The target is a bacterial STAS/SEC14 domain-containing protein.

Target sequence: MFEITQCGDNRIDMSFGGKLDSEEMKALLDEFVDKTKDVENGTMLYTIHEFDFPTLSAIGVELTRLPELFRHTRKFKKVAVLAEQQWIRKISELEGMLFPGLDIKGFPPNDTENAEAWLTQ

Starting nanobody binder, numbered sequentially along the chain: EVQLVESGGGLVQPGGSLRLSCAASGRTSSILVMAWFRQAPGQEREFVAGIIWDDGSTLYADSVRGRFTNSRDNSKNTLYLQMNSLRAEDTAVYYCAAYEKVLFHYIFSGAGADYWGQGTLVTVSS

Predicted structure:
């Protein structure tokens, strides 16, 4: 399951939990593109509740839409990731290295106050 | 370019142990993540374990959690997979993969891996 919320000028909150199948990935990508289309120098709070491996078909859906996903990711300057597992936080930070001008930083899930402070720096 | 060479496969009885090694050589300073995959005959390749190279953080597939341990030796640029309590369903060719670019979901399929080893066969049979 997922939720994407427009929270004000150029701020997106996004949450995700559980296993994604191809239909959920398609819906996620459609909503992400729609809700980020007007973002400029955005910030995002991205919460991962329970990670599970996506299906291979879901990964296939993401691959077919990768150029579009990259264009919309470039609209953001900072993404704070709330996740329990250190591996997930670090992988997200490493993914940010693909995007010049974007910083991704991971935080434990109970550390929302520090994540919000970092997003406004 | 990076070369990956796996070793340590072999024949082992159920309940036994093996330790796999993956030696990386070449321009290894750009590697961010290394992982083990396996492929049994007639099956798709599946993710086994991954490690963040700089801090040693690991992730395991549920089928191996608690039985396999990923580790690395930075001085030798070598990834290890300690496999304990081996079962018949662990029989596969095990592949080492390395990533210079990380897309979160691609790590699990191997589609985004920049380098692959040739594989080492593990057979678990009585």
């Amino acid at each position: 399951m997922f939720e994407i919320t427009q929270c004000g000028d150029n701020r997106i909150d996004m949450s995700f939990g559980g296993k994604l199948d191809s239909e959920e990935m398609k819906a996620l990508l459609d909503e992400f593109v729609d809700k980020t289309k007007d973002v400029e120098n955005g910030t995002m709070l991205y919460t991962i509740h329970e990670f599970d491996f996506p299906t291979l078909s879901a990964i296939g859906v993401e691959l077919t839409r990768l150029p579009e996903l990259f264009r919309h990711t470039r609209k953001f300057k900072k993404v704070a990731v709330l996740a329990e597992q250190q591996w997930i936080r670090k992988i997200s930070e490493l993914e940010g290295m693909l995007f010049p001008g974007l910083d991704i930083k991971g935080f434990p899930p109970n550390d929302t106050e520090n994540a919000e402070a970092w997003l406004t720096q | 370019e990076v070369q990956l060479v796996e070793s340590g496969g072999g024949l082992v009885q159920p309940g036994g142990s093996l330790r796999l090694s993956c030696a990386a050589s070449g321009r290894t300073s750009s590697i961010l993540v290394m992982a083990w995959f396996r492929q049994a005959p007639g099956q798709e390749r599946e993710f086994v374990a991954g490690i963040i190279w700089d801090d040693g953080s690991t992730l395991y597939a549920d089928s191996v959690r608690g039985r396999f341990t990923n580790s690395r030796d930075n001085s030798k640029n070598t990834l290890y997979l300690q496999m304990n309590s081996l079962r018949a369903e662990d029989t596969a060719v095990y592949y080492c993969a390395a990533y210079e670019k990380v897309l979160f979901h691609y790590i699990f399929s191997g589609a985004g891996a920049d380098y692959w080893g040739q594989g080492t066969l593990v057979t678990v049979s009585s």

All structures and outcomes here are computed rather than measured, with each effect judged by comparing predicted interfaces.

The first mutant carries S57T on the binder, and its predicted affinity increases relative to the starting design. In CDR2, S57 hydrogen bonds to the target's Q86 and rests against W87. Threonine keeps both interactions and adds packing against Q86, so its extra methyl group plausibly gives a snugger fit. Nearby, the salt bridge to the target's K90 passes from the binder's D54 to D55, which gives up its own hydrogen bond to Q86. This mutant becomes the template, the best design so far, on which further changes are made.

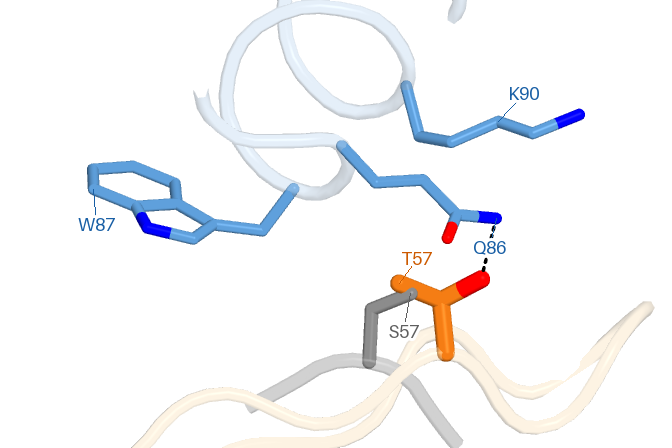
S57T beside the target's Q86, W87 and K90, with the old side chain in gray, the new one in orange and target residues in blue. Only one of the repeated predictions is pictured each time, with dashes for its possible hydrogen bonds; the discussion ignores those that don't recur across predictions.

When F108Y is introduced, the modelled complex is about as tight as the template's. In CDR3, F108 lies against the target's F53 and W87, whereas tyrosine keeps only F53. W87 also loses the binder's F104 but picks up I52, which may compensate. The change is not kept.

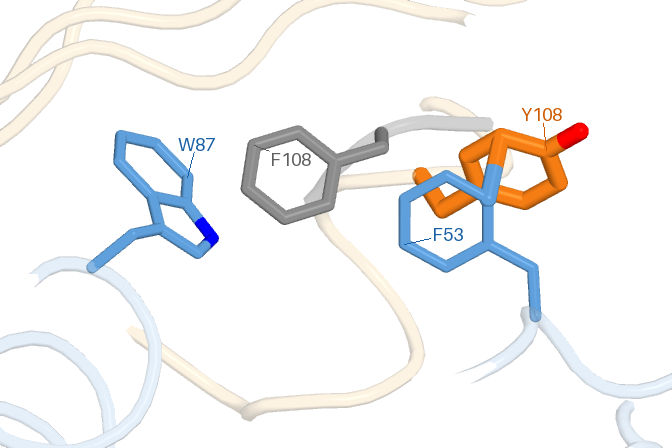
F108Y with the target's F53 and W87.

For K101L, the predicted effect on binding is strongly unfavorable. The CDR3 lysine leans on the target's L98, a contact that leucine might seem suited to make. The mutant cannot be placed reliably on the target, however, so no new contacts explain the loss. K101 stays.

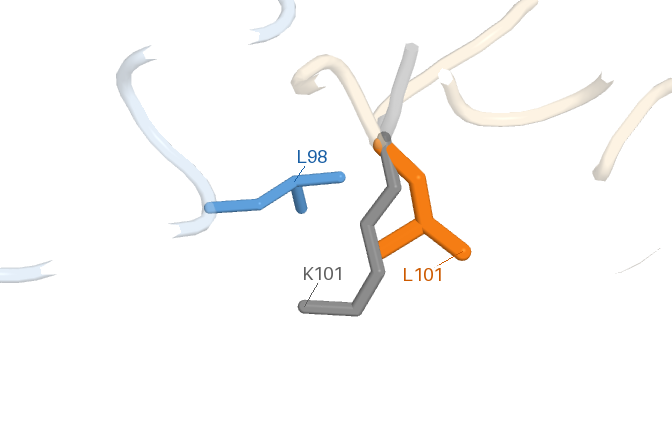
K101L laid onto the template's pose, next to the target's L98.

The double mutant I52T/V102A has far lower predicted affinity than the template. I52 in CDR2 touches the target's K90 and I91, while V102 in CDR3 touches I91 and L94. Both smaller replacements lose I91. The binder's Y106 also loses a hydrogen bond to the target's E62, although the binder's D54 regains its salt bridge. Poorer coverage of hydrophobic I91 is a likely cause, but the changes cannot be judged separately, and both are dropped.

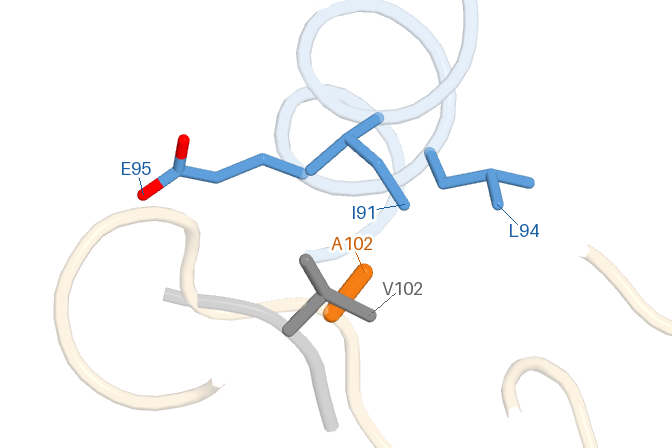
V102A with the target's I91, L94 and E95.

With T57S/F108L, the complex is predicted to be weaker. Serine at CDR2 position 57 now only grazes the target's Q86 and W87, and leucine at CDR3 position 108 holds the target's F53 but not W87. The salt bridge to K90 shifts back to the binder's D54, and the binder's Y106 loses its hydrogen bond. New packing by the binder's I52 and L59 apparently does not make up the difference. Either change could be responsible, and the template stands.

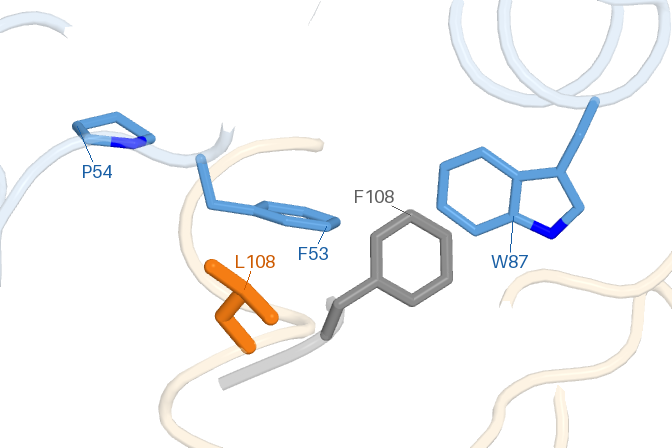
The F108L change of T57S/F108L, with the target's F53, P54 and W87.

Looking at F104Y, the predicted binding verdict is unfavorable. This CDR3 phenylalanine sits among the target's F51, W87, I88 and I91, and its backbone hydrogen bonds to E95. Tyrosine loses both the W87 contact and that bond. A hydroxyl is costly to bury in such a nonpolar pocket and may push the residue out of position, so F104 is retained.

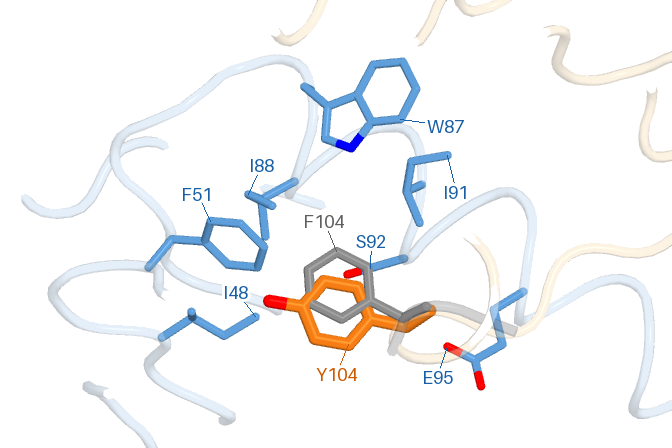
F104Y among the target's F51, W87, I88, I91 and E95.

F108L on its own lowers predicted affinity relative to the template. Leucine stays on the target's F53 and trades W87 for F51. Recall that tyrosine also loses W87 at no evident cost, so that contact alone is a poor explanation. More likely, this position benefits from a broad aromatic ring beside F53. This change could also account for the decline of T57S/F108L, and it is set aside.

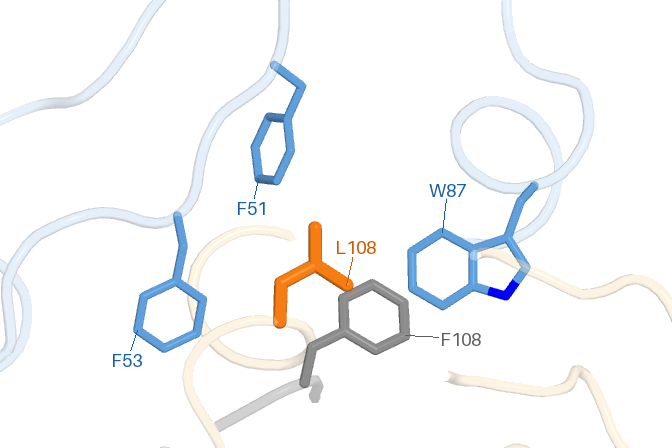
F108L with the target's F51, F53 and W87.

When Y106R/I107R is introduced, the predicted complex is much weaker. In the template's CDR3, Y106 lies along the target's I59, E62 and L63 and hydrogen bonds to E62, while I107 just brushes I91. Arginine could in principle pair with E62, but no dependable binding arrangement emerges. Adjacent positive charges probably suit this largely hydrophobic surface poorly. Neither change is kept.

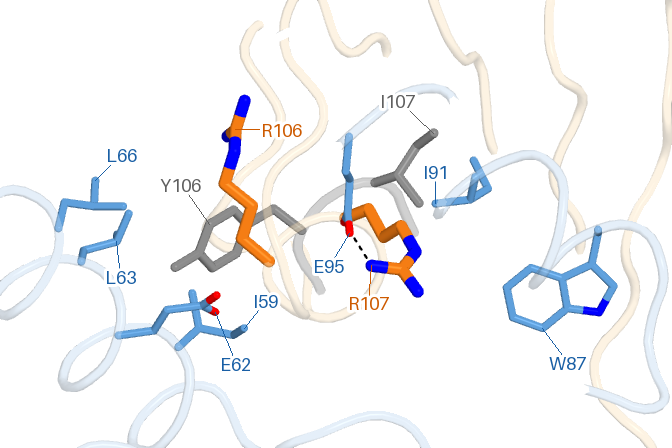
Y106R/I107R with target residues including I59, E62, L63 and I91.

For T57Y, the predicted effect on binding is neutral. Tyrosine gives up the hydrogen bond to the target's Q86 but still lies against Q86 and W87, and it reaches K90. Elsewhere, the binder's I52 gains the target's L94, and V102 slips off the target's I91. Position 57 seems to have room for a ring, with broader packing perhaps replacing the bond. T57 remains in the template.

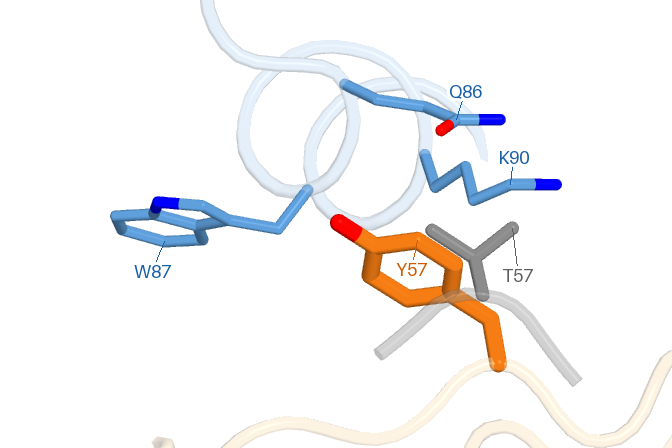
T57Y with the target's Q86, W87 and K90.

The I52E mutant shows a large drop in predicted affinity. The CDR2 isoleucine contacts the target's K90 and I91, and with glutamate the binder's placement becomes uncertain. A nearby lysine does not guarantee a useful salt bridge: stripping water from a carboxylate beside I91 may cost more than pairing with K90 could return. The change is discarded.

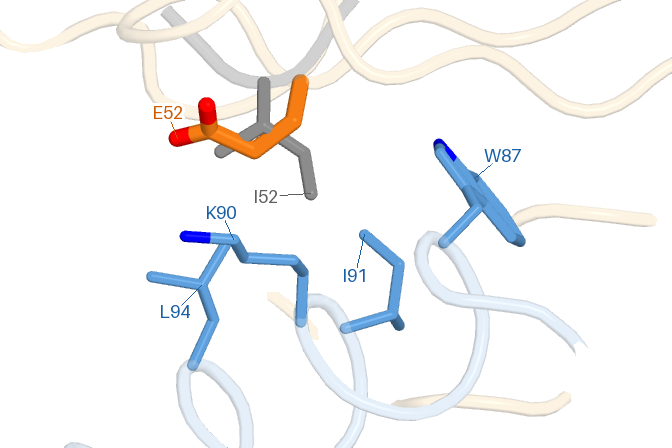
I52E with the target's W87, K90, I91 and L94.

With L32F/V102S, the complex is expected to be far weaker. L32 in CDR1 meets the target's L94 and M97, and V102 in CDR3 meets I91 and L94 on the same helix. The mutant has no trustworthy pose to inspect. Crowding by phenylalanine, a polar serine on a greasy surface, or both could be the cause. The template is unchanged.

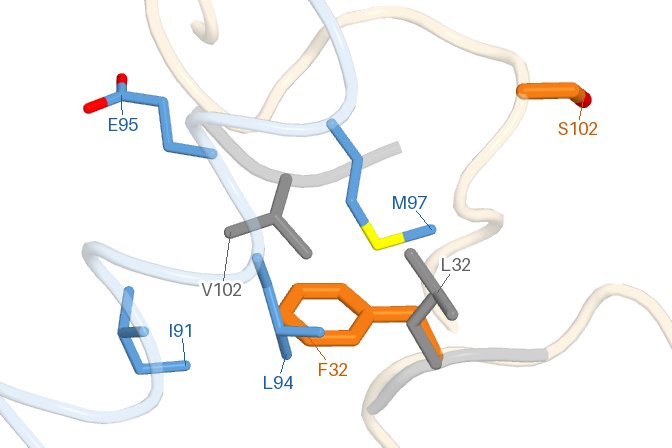
L32F/V102S laid onto the template's pose, with the target's I91, L94, E95 and M97.

Looking at Y106H/I107F, the computed verdict on binding is strongly unfavorable. Histidine offers less hydrophobic surface than tyrosine to the target's I59 and L63, and phenylalanine adds bulk where the binder's I107 only skims the target's I91. Either might disturb CDR3, but the predicted placement is too uncertain to show how. Both changes are dropped.

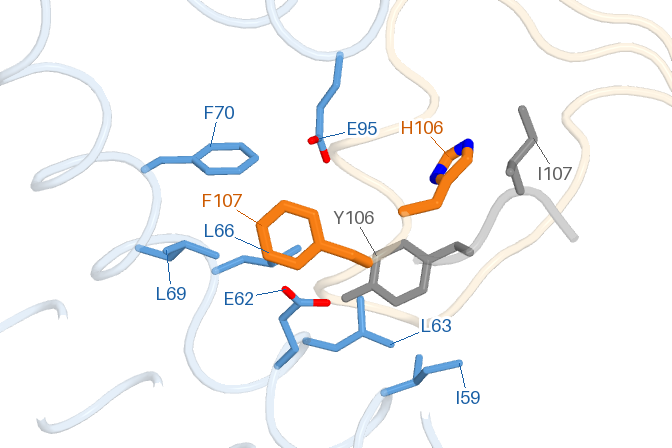
Y106H/I107F laid onto the template's pose, with target residues including I59, E62, L63 and L66.

The double mutant L59F/Y106M has higher predicted affinity than the template. In CDR2, the binder's L59 touches the target's W87, and phenylalanine extends that contact to I91. In CDR3, methionine preserves the packing against the target's I59, E62 and L63 without tyrosine's hydrogen bond, so that bond appears dispensable here. The binder's S109 also reaches the target's I59, while V102 loses the target's I91. Better hydrophobic fit is a reasonable reading, though neither change can be credited alone. Both join S57T in the new template.

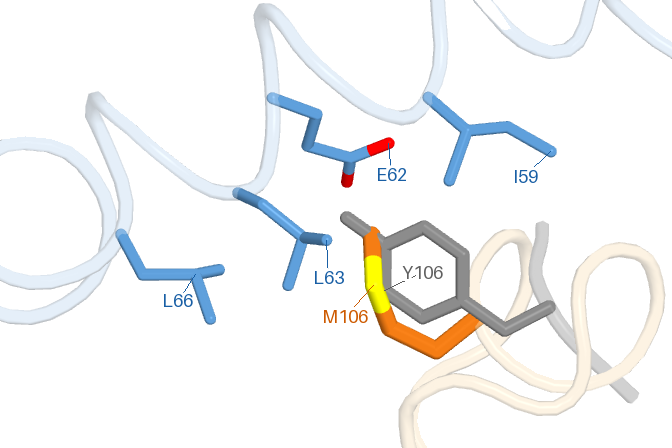
Y106M with the target's I59, E62, L63 and L66.

When V102Y is introduced, the modelled complex is far weaker. Valine sits against the target's L94, and with tyrosine the binder finds no convincing position. The ring may simply be too large for the space beside the helix. Alanine and serine here also fare badly, though only in double mutants, which tentatively suggests a need for a compact, branched hydrophobic residue. V102 stays.

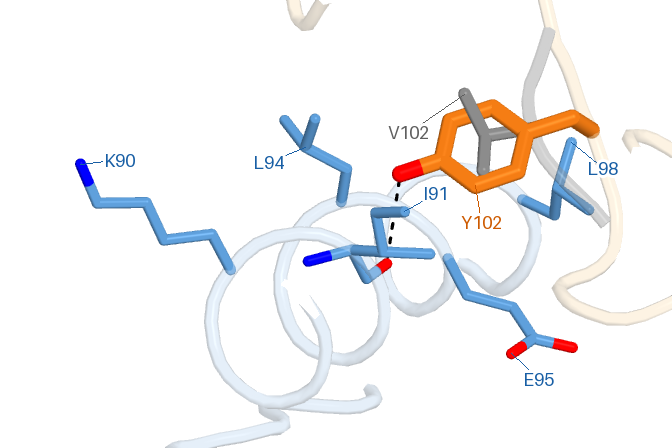
V102Y with the target's K90, I91, L94, E95 and L98.

For F59Y/I107P, the binding prediction is strongly unfavorable. Tyrosine in CDR2 keeps phenylalanine's contacts with the target's W87 and I91. In CDR3, proline loses isoleucine's hold on I91, and F104 comes away from W87. Proline restricts the backbone and may distort the loop, making it the likelier cause, but neither change is tested alone. The pair is not carried forward.

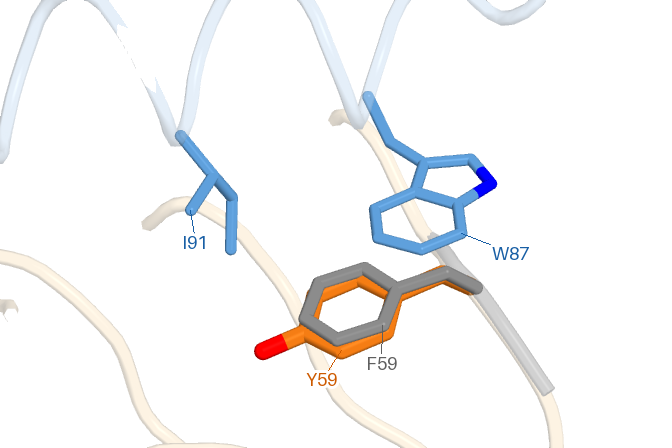
F59Y with the target's W87 and I91.

The S109T mutant roughly matches the template in predicted affinity. This CDR3 serine touches the target's I59, and threonine adds L56. An unfavorable approach between the binder's D62 and the target's D52 disappears, but so does the packing of the binder's H105 against the target's E62. These shifts may cancel, and the template keeps S109.

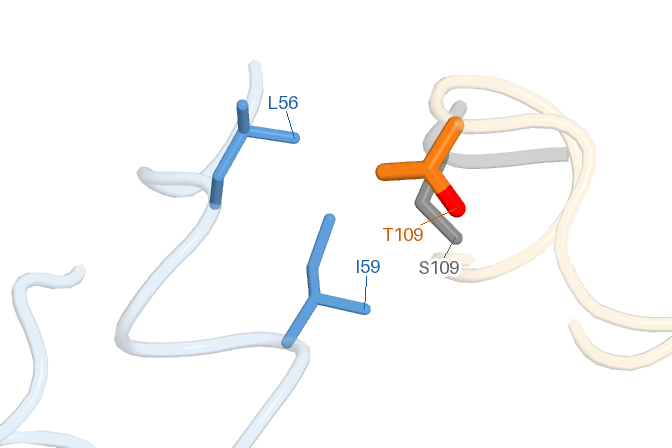
S109T with the target's L56 and I59.

With H105G, the complex is predicted to be weaker. The CDR3 histidine rests on the target's P54 and E62 and hydrogen bonds to E62, whereas glycine makes only glancing contact with the target's I59. Its neighbors suffer too: F104 loses its backbone bond to the target's E95, and M106 leaves the target's I59 and E62. Histidine probably both grips the target and steadies the loop, and it is retained.

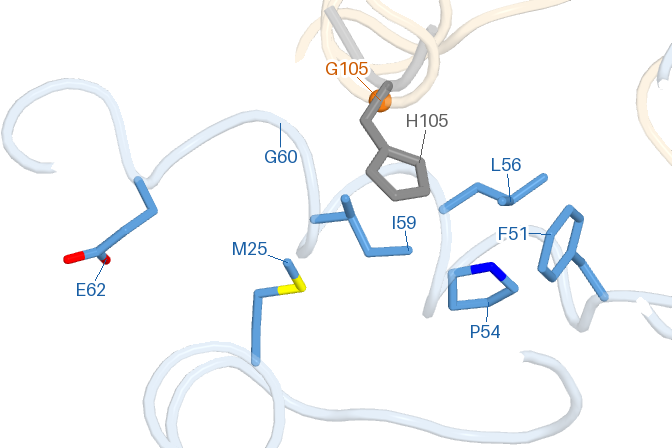
H105G with target residues including P54, I59 and E62.

Looking at L103I, the predicted binding verdict is favorable. The CDR3 leucine contacts the target's F70, E95 and L98. Isoleucine keeps F70 and exchanges the others for L66, while the binder's V102 picks up E95. The side chains are isomers, so the gain presumably comes from shape, with branching nearer the backbone suiting the patch at L66 and F70. The change is kept.

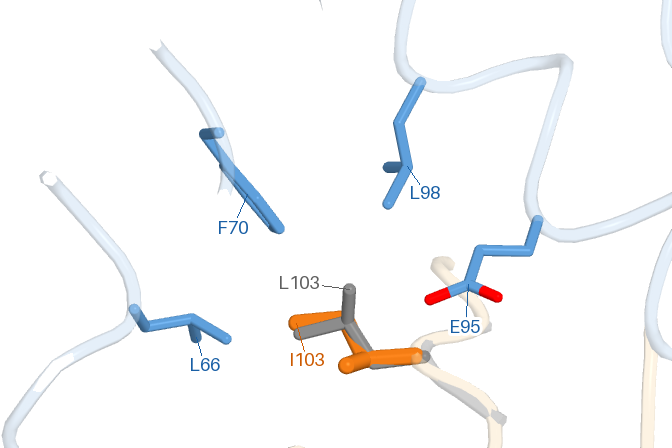
L103I with the target's L66, F70, E95 and L98.

The best design overall is S57T/L59F/L103I/Y106M, which is predicted to bind far better than the starting nanobody and has a confidently modelled interface.

Final sequence: EVQLVESGGGLVQPGGSLRLSCAASGRTSSILVMAWFRQAPGQEREFVAGIIWDDGTTFYADSVRGRFTNSRDNSKNTLYLQMNSLRAEDTAVYYCAAYEKVIFHMIFSGAGADYWGQGTLVTVSS

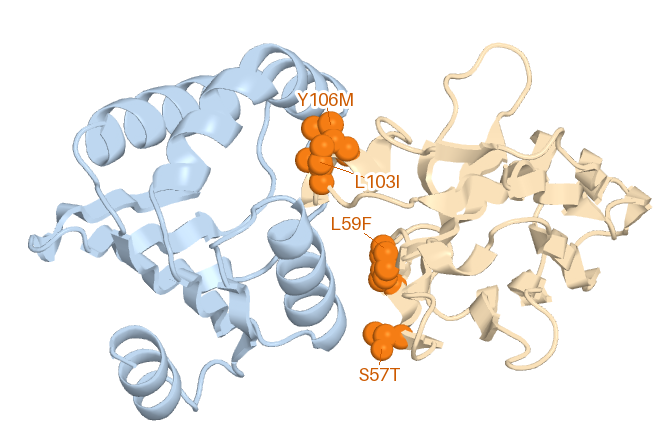
The whole final complex, with the target in pale blue, the binder in pale orange and side chains that differ from the start as orange spheres.

For this target, the predictions favor a closely fitted, largely hydrophobic surface carried by CDR3. They favor phenylalanine at binder position 104, in the pocket of the target's F51, W87, I88 and I91, and an aromatic ring at 108, against the target's F53. Around these, the best design places branched aliphatic residues at 102, 103 and 107, and methionine at 106 along the target's I59 and L63. The binder's H105 supplies a hydrogen bond to the target's E62, and its K101 is much preferred to leucine, for reasons the contacts leave unclear.

CDR2 covers the target helix from Q86 to I91. The favored arrangement has isoleucine at binder position 52, phenylalanine at 59 (tested alongside M106), and threonine or tyrosine at 57. In the final model, the target's K90 forms a salt bridge with the binder's D55 and a hydrogen bond with T57, while L32 in CDR1 covers the target's L94.

The predictions argue against a negative charge at binder position 52, a large ring at 102, a hydroxyl on the ring at 104, glycine at 105 and leucine at 108. Arginines at 106 and 107, proline at 107 and smaller residues at 102 also look risky, although that evidence comes only from paired changes.